# Shaping a nanobody against molybdopterin-guanine dinucleotide biosynthesis protein A

A glutamate on a short helix marks the binding site on this target, bacterial molybdopterin-guanine dinucleotide biosynthesis protein A. Around it lie a hydrophobic patch, a strand edge and a long terminal loop.

Target sequence: MHRIIEIKPLENFKVWLKFSDGVEGTIDLSDIAGKGVFASFNDPKYFHAVFIDPATHTLAWPGGIDLCPDSLYTEITGVEIHSQLTHA

Starting nanobody (VHH): QLQLVESGGGLVQPGGSLRLSCEASGFIFFFYIMYWYRQAPGKQRELVAFITTNGRTNYADSVKGRFTISRDNAKNTVYLQMNSLRPEDTAIYYCAKRSITSGGKSAYWGKGTPVTVSS

This is the structural model for those sequences.
């Protein structure tokens, strides 16, 4: 499991992240911003209020939006971390 | 209602090509990493390729240089272009997804589309 240890909200719906293993990179959320539950991202004060949830180490926003660290790690690195898609 | 529907499989000669499609519905396609898996008779299902929400791709070593994964977010569709097909590529090919959001894990697999590569 990869834990987010540092973040920086950037312009244009981007967030820089650093993980506990030293991997870092920028995610681009512009394709989802303003859609569905992410409508609030169009308010810059809201988007820049992103934080690391201290209990779960997720990338989170006030009001309950959060993003999965393992999925973000895959987005940044292009490396599949765990096969959680096994057919039972 | 969540659905993943694969198509484009068939019978093809060695060295041939096929293009698989996976149409998605019932969810916001932009939020998902999309995958192709395959399962040959008597074998475990194996990862073939995936494409992230921002378009980064990864391939199993056995298919690198021959297969290309791509996505068309406007059509909610992921593709697998398969070139230089070999008999060992014979399998049922499945589309799958993983959410970028926390707690979201899709157990949905499509029915699969069979691919047979033989003379």
């Amino acid at each position: 499991m990869h834990r987010i240890i540092e973040i920086k909200p950037l312009e244009n719906f981007k967030v820089w992240l650093k993980f506990s293993d030293g991997v870092e990179g920028t995610i681009d959320l512009s394709d989802i911003a303003g859609k569905g539950v992410f409508a609030s991202f169009n308010d810059p004060k809201y988007f820049h209020a992103v934080f690391i949830d201290p209990a779960t180490h997720t990338l989170a926003w006030p009001g309950g939006i959060d993003l999965c660290p393992d999925s973000l790690y895959t987005e940044i690195t292009g490396v599949e971390i765990h096969s959680q898609l096994t057919h039972a | 209602q969540l659905q993943l529907v694969e198509s484009g499989g068939g019978l093809v000669q060695p060295g041939g090509s096929l293009r698989l499609s996976c149409e998605a519905s019932g969810f916001i396609f932009f939020f998902y990493i999309m995958y192709w898996y395959r399962q040959a008779p008597g074998k475990q299902r194996e990862l073939v390729a995936f494409i992230t929400t921002n378009g980064r791709t990864n391939y199993a070593d056995s298919v690198k240089g021959r297969f290309t994964i791509s996505r068309d977010n406007a059509k909610n569709t992921v593709y697998l272009q398969m070139n230089s097909l070999r008999p060992e590529d014979t399998a049922i090919y499945y589309c799958a997804k993983r959410s970028i959001t926390s707690g979201g894990k899709s157990a949905y697999w499509g029915k699969g589309t069979p691919v047979t590569v033989s003379s």

Numbering runs sequentially along each chain, without an antibody scheme. The glutamate is target E75, which meets the binder's CDR2 and CDR3 loops, while CDR1 reaches target I32 and F38. All structures and binding effects here are computed from models rather than measured. Each candidate makes replacements in the binder and is compared with the running best, initially the starting design.

## 1. N54D+I100F+T101V+S102T

The N54D+I100F+T101V+S102T variant is dropped, as it is predicted to bind worse. In the starting binder, I100 packs against target L72 and E75, and S102 hydrogen-bonds to target D66, L67 and C68. The candidate has no reliable pose, so the cause remains open.

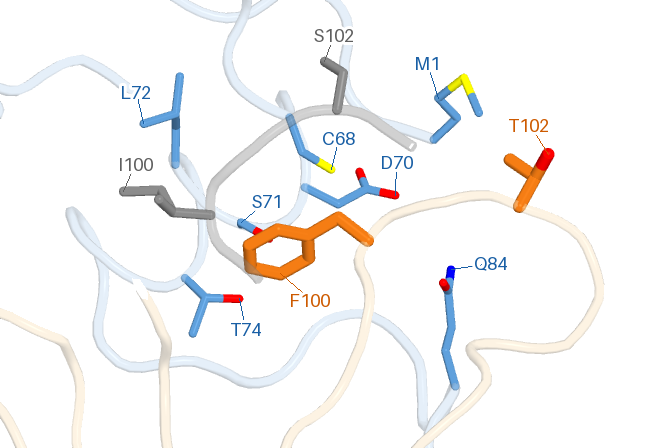
I100F+S102T overlaid on the earlier pose near target C68, S71 and L72, with old side chains gray, new ones orange and target residues blue. Here and below, any dashes link polar atoms that lie close in one sampled model; the text goes by what most predictions agree on, which may be fewer bonds.

## 2. N54D+R56K+I100L+T101I

What N54D+R56K+I100L+T101I does to predicted binding is weaken it. Binder R56 originally hydrogen-bonds to the target backbone at E75 and I76, while binder N54 grazes E75. An aspartate might repel that glutamate, but the new contacts are uncertain and no replacement is tested alone.

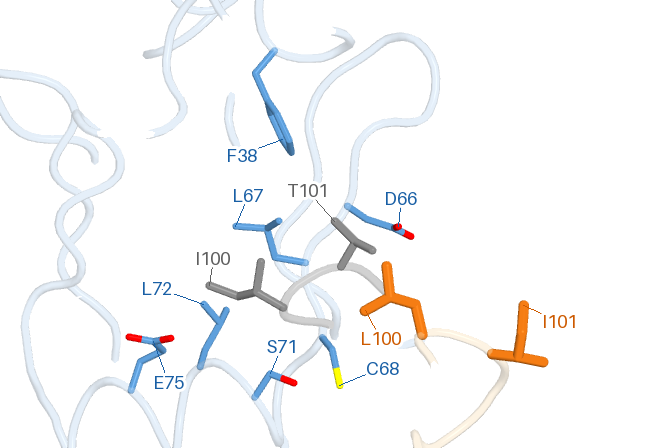
I100L+T101I overlaid on the earlier pose near target F38, L67 and L72.

## 3. Y35G

Variant Y35G gives a predicted affinity loss. This CDR1 tyrosine hydrogen-bonds to target E80 and rests against E80 and L85. Glycine supplies neither hydroxyl nor ring, a likely explanation, although the candidate cannot be placed with confidence.

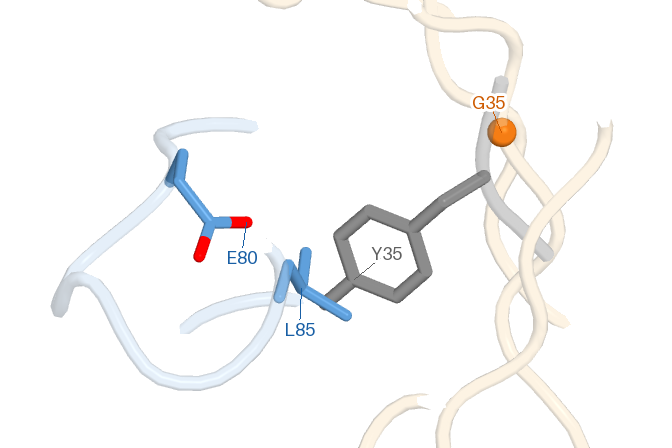
Y35G beside target E80 and L85.

## 4. R98Y

The R98Y variant is expected to bind worse and is set aside. In CDR3, R98 forms a salt bridge with target E80. The tyrosine's placement is unresolved, but a neutral ring cannot preserve that charge pairing, which probably matters.

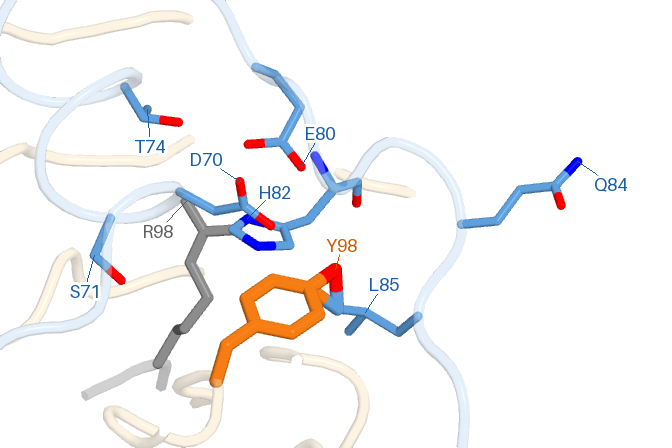
R98Y among target S71, E80 and L85.

## 5. F30S+F31L

F30S+F31L strengthens predicted binding and becomes the running best. In CDR1, position 30 trades packing against target K35 for a hydrogen bond to the backbone of target D31. Binder L31 keeps the contacts with target I32 and F38, while binder I100 loses target L72. A small polar residue may suit this charged target loop, though the two replacements cannot be separated.

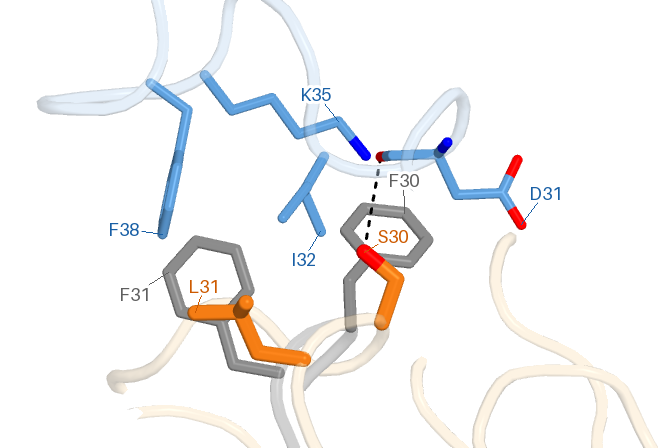
F30S+F31L beside target D31, I32, K35 and F38.

## 6. I28V+I100F

Variant I28V+I100F brings a large predicted affinity loss. In the running best, I28 touches target K35, and I100 lies against target L67, S71 and E75. One side chain shrinks and the other grows, but no dependable pose shows which matters.

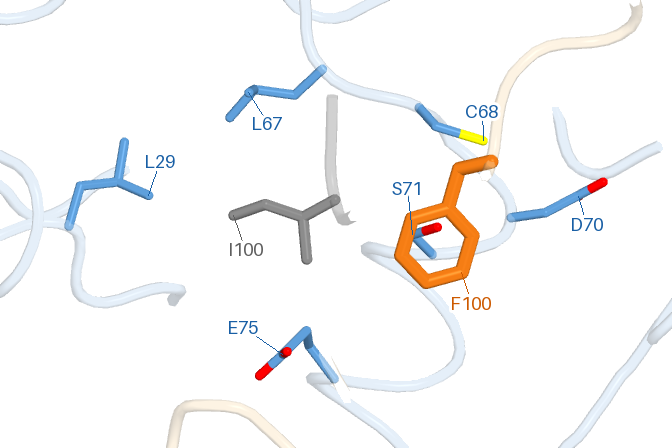
I100F overlaid on the earlier pose near target L67, S71 and E75.

## 7. T53S+I100F

The T53S+I100F variant is dropped, with far worse modelled binding. Binder T53, in CDR2, hydrogen-bonds to target E75, and both T53 and I100 pack against it. Removing a methyl and adding a ring could disturb that shared packing, though the new arrangement is uncertain.

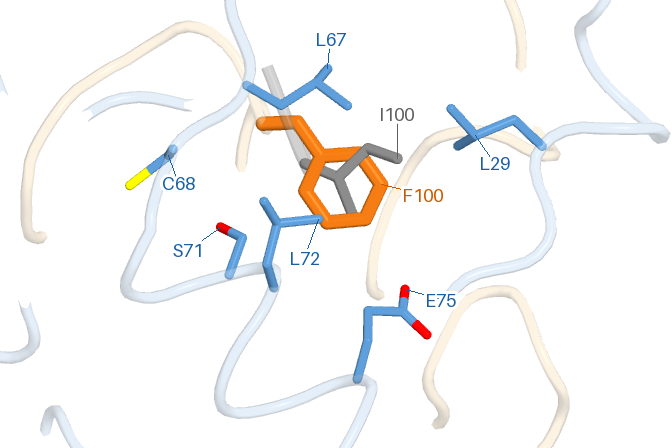
I100F among target L67, C68, L72 and E75.

## 8. Y32S+T53S

What Y32S+T53S does to predicted binding is weaken it sharply. Binder Y32 has no steady target contact, and serine at 53 retains a hydroxyl that could still meet target E75. With no trustworthy pose, the contacts do not explain this loss.

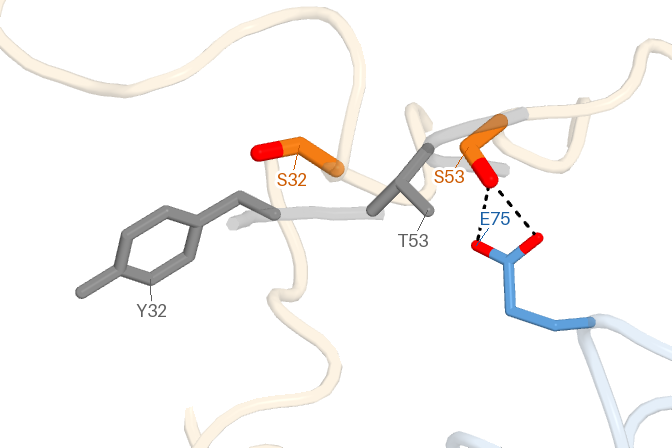
Y32S+T53S with target E75.

## 9. I33V+N54D

Variant I33V+N54D shows a steep loss in predicted affinity. Binder I33 sits against S71 and T74 on the target helix. Valine may fill that space less well, and aspartate again risks repelling target E75. Neither idea can be checked against a reliable pose.

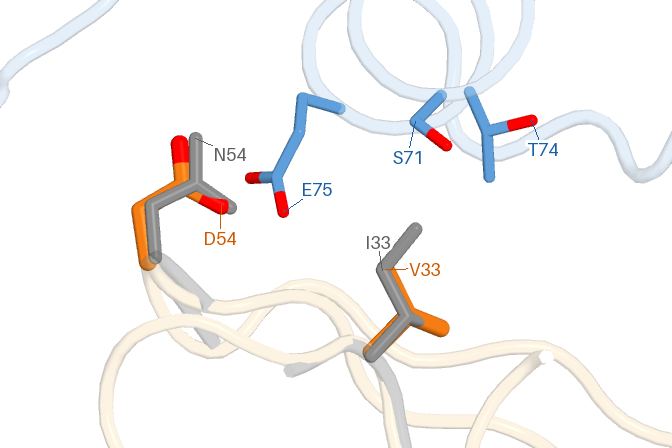
I33V+N54D overlaid on the earlier pose near target S71, T74 and E75.

## 10. I33Y+I100Y

The I33Y+I100Y variant is predicted to bind far worse and is discarded. Both binder isoleucines contact target S71, so two bulky tyrosines might crowd the helix there. Their placement is unresolved.

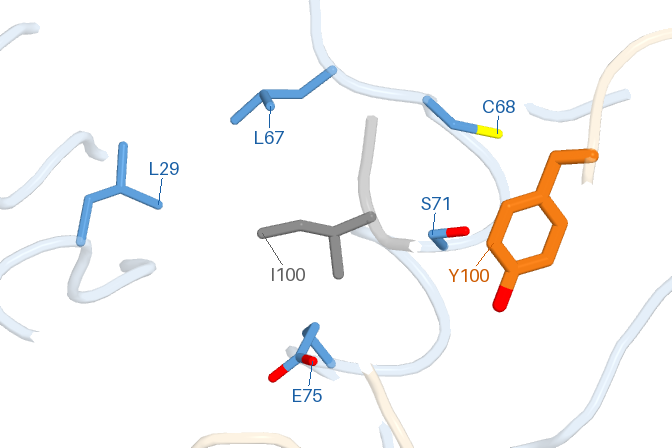
I100Y overlaid on the earlier pose near target L67, S71 and E75.

## 11. L31F+T53S+N54S+I100F

L31F+T53S+N54S+I100F greatly strengthens predicted binding and becomes the running best. The restored F31 packs against target L29 and I32, and F100 against target S71 and L72, keeping the backbone bond to target C68. Binder S53 retains hydrogen bonding to target E75 without the packing, and S54 adds a backbone bond to it.

Elsewhere, binder I28, S30 and R45 gain contacts with target I32, D31 and Q84 respectively, while binder S102 loses its hydrogen bonds to target D66. Candidate 7 carries T53S+I100F on the same background, so adding L31F+N54S reverses its outcome. A replacement's value can depend on its companions.

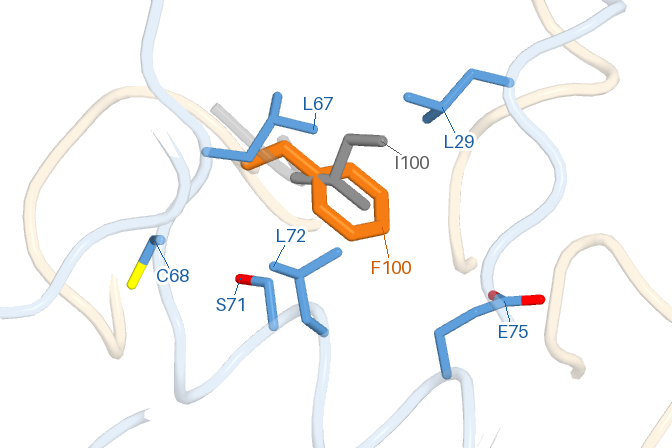
I100F among target L29, C68, S71 and L72.

## 12. T101I+G104K

Variant T101I+G104K gives a large predicted affinity loss. Binder position 101 only brushes the target before and after, whereas K104 loses glycine's backbone hydrogen bond to target H82. Binder Y35 also stops packing against target E80, R98 loses its bond to target S71, and K105 leaves target H82. Lysine may disfavor a CDR3 shape that glycine permits.

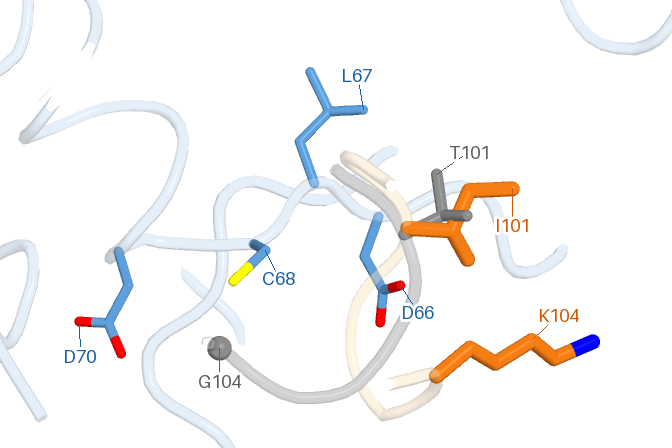
T101I+G104K with target D66, L67, C68 and D70.

## 13. S106D

The S106D variant is dropped, since its computed binding is far worse. Binder S106 rests against target A88, the last residue of the chain shown. No firm pose emerges, but a carboxylate may be poorly tolerated beside a nonpolar side chain and the chain's end.

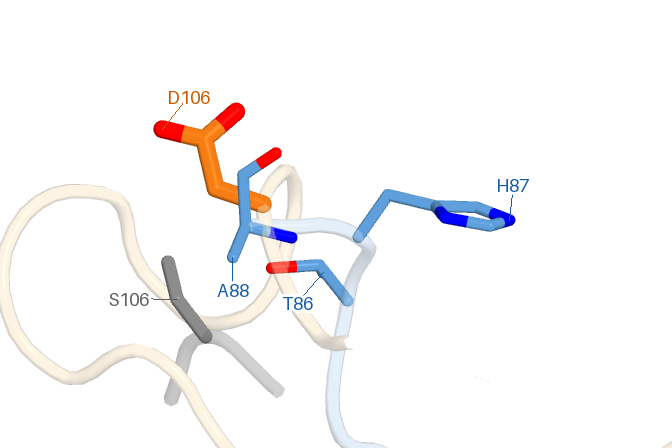
S106D overlaid on the earlier pose near target T86, H87 and A88.

## 14. R98Y+F100L

What R98Y+F100L does to predicted binding is weaken it severely. Binder R98 now engages target S71 and L85 as well as E80, and F100 covers target S71 and L72. The new contacts are uncertain, but losing the salt bridge is a plausible contributor, as in candidate 4.

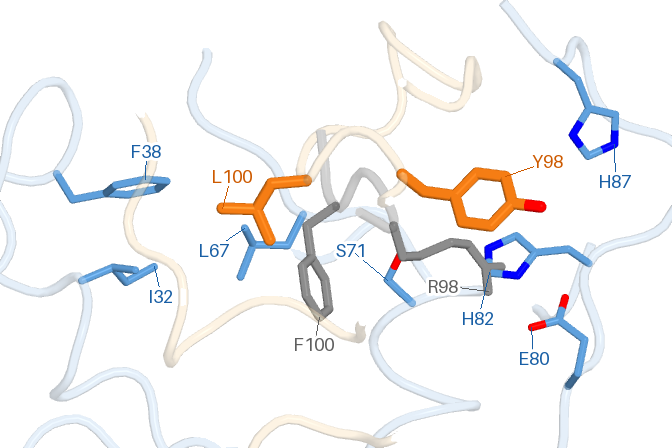
R98Y+F100L among target L67, S71, E80 and H82.

## 15. I28Q+S30H

Variant I28Q+S30H produces a heavy loss in predicted affinity. Binder I28 lies against target D31, I32 and K35, while S30 hydrogen-bonds to target D31. Polar glutamine and bulkier histidine may fit this loop poorly, although the candidate has no convincing pose.

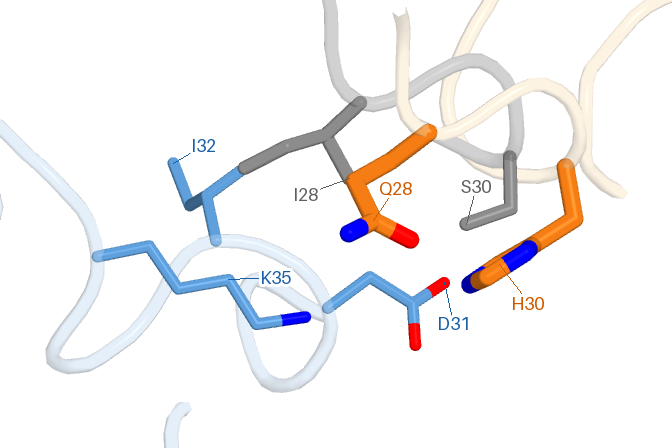
I28Q+S30H beside target D31, I32 and K35.

## 16. I28V+R56K

The I28V+R56K variant is predicted to bind better and is kept as the running best. Binder V28 retains target D31 and I32 but releases K35. In CDR2, K56 exchanges arginine's hydrogen bond to the target I76 backbone for packing against that residue, and still touches target G78. These modest shifts do not clearly explain the gain.

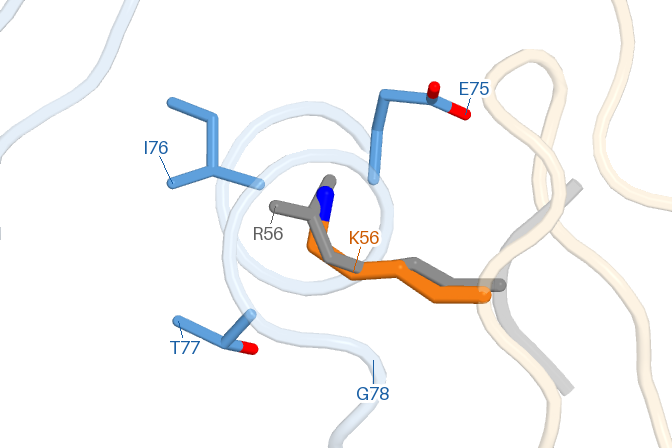
R56K beside target E75, I76, T77 and G78.

## 17. K105G

K105G strengthens predicted binding and is carried forward. This CDR3 position keeps its backbone pairing with target T86, while packing against target H82 gives way to a hydrogen bond from the glycine backbone. Glycine's flexibility probably helps the loop settle along the target's tail.

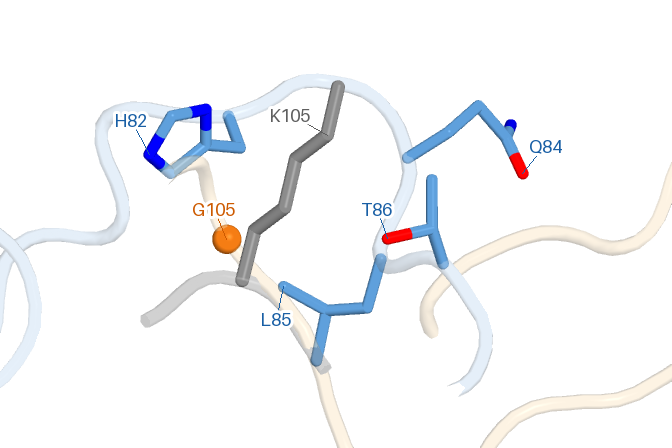
K105G beside target H82, Q84, L85 and T86.

## 18. F31L+R98A+F100I+Y108W

Variant F31L+R98A+F100I+Y108W gives a large predicted affinity loss. It removes the rings lying against target L29, I32 and L72, deletes the charge paired with target E80, and enlarges the ring beside target A88. The pose is unreliable and no single cause is isolated, though the result agrees with the other R98 replacements.

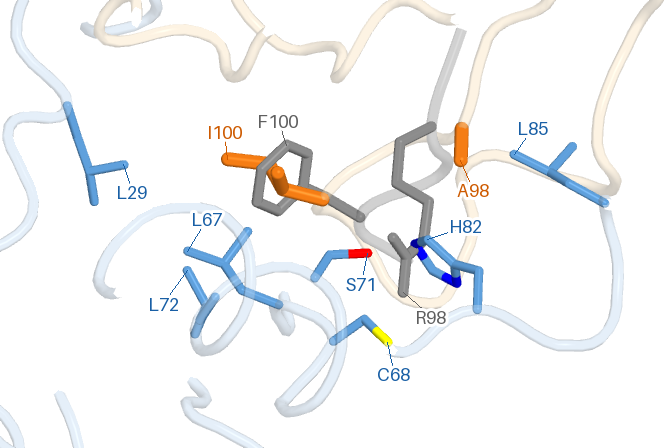
R98A+F100I among target C68, S71, L72 and L85.

## What this target wants from a binder

The best design overall is candidate 17, predicted to bind far better than the start. It carries I28V+F30S+T53S+N54S+R56K+I100F+K105G.

Final sequence: QLQLVESGGGLVQPGGSLRLSCEASGFVFSFYIMYWYRQAPGKQRELVAFITSSGKTNYADSVKGRFTISRDNAKNTVYLQMNSLRPEDTAIYYCAKRSFTSGGGSAYWGKGTPVTVSS

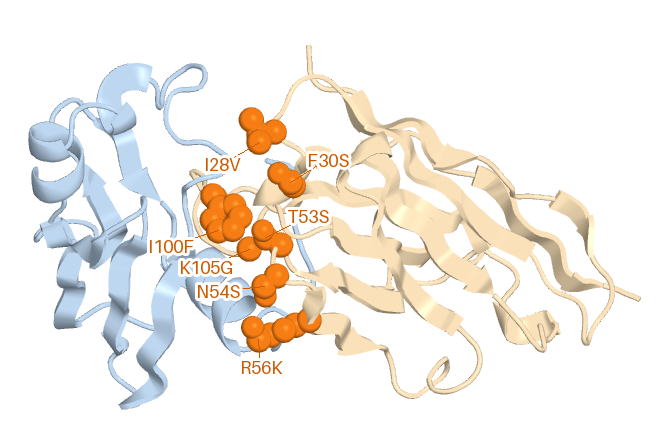
The whole final complex, with the target pale blue, the binder pale orange and side chains that differ from the start as orange spheres.

The predictions favor tyrosine at binder position 35 and arginine at 98, both engaging target E80 and L85. They also favor glycine at 105 and serine over aspartate at 106, where CDR3 follows the target's tail. Single replacements support each of these choices.

Other preferences rest on combinations. Serines at binder 53 and 54 offer backbone hydrogen bonds to target E75, and phenylalanines at 31 and 100 cover hydrophobic target residues, although introducing F100 pays off only alongside F31, S53 and S54. The best design also has aliphatic residues at 28 and 33, serine at 30 and lysine at 56. Binder F50, N58, A107 and W109 contribute contacts but remain untested.

The predictions argue against removing the binder's partners for target E80 or placing aspartate at binder 106. More tentatively, they disfavor aspartate at 54, paired tyrosines at 33 and 100, and lysine in place of G104.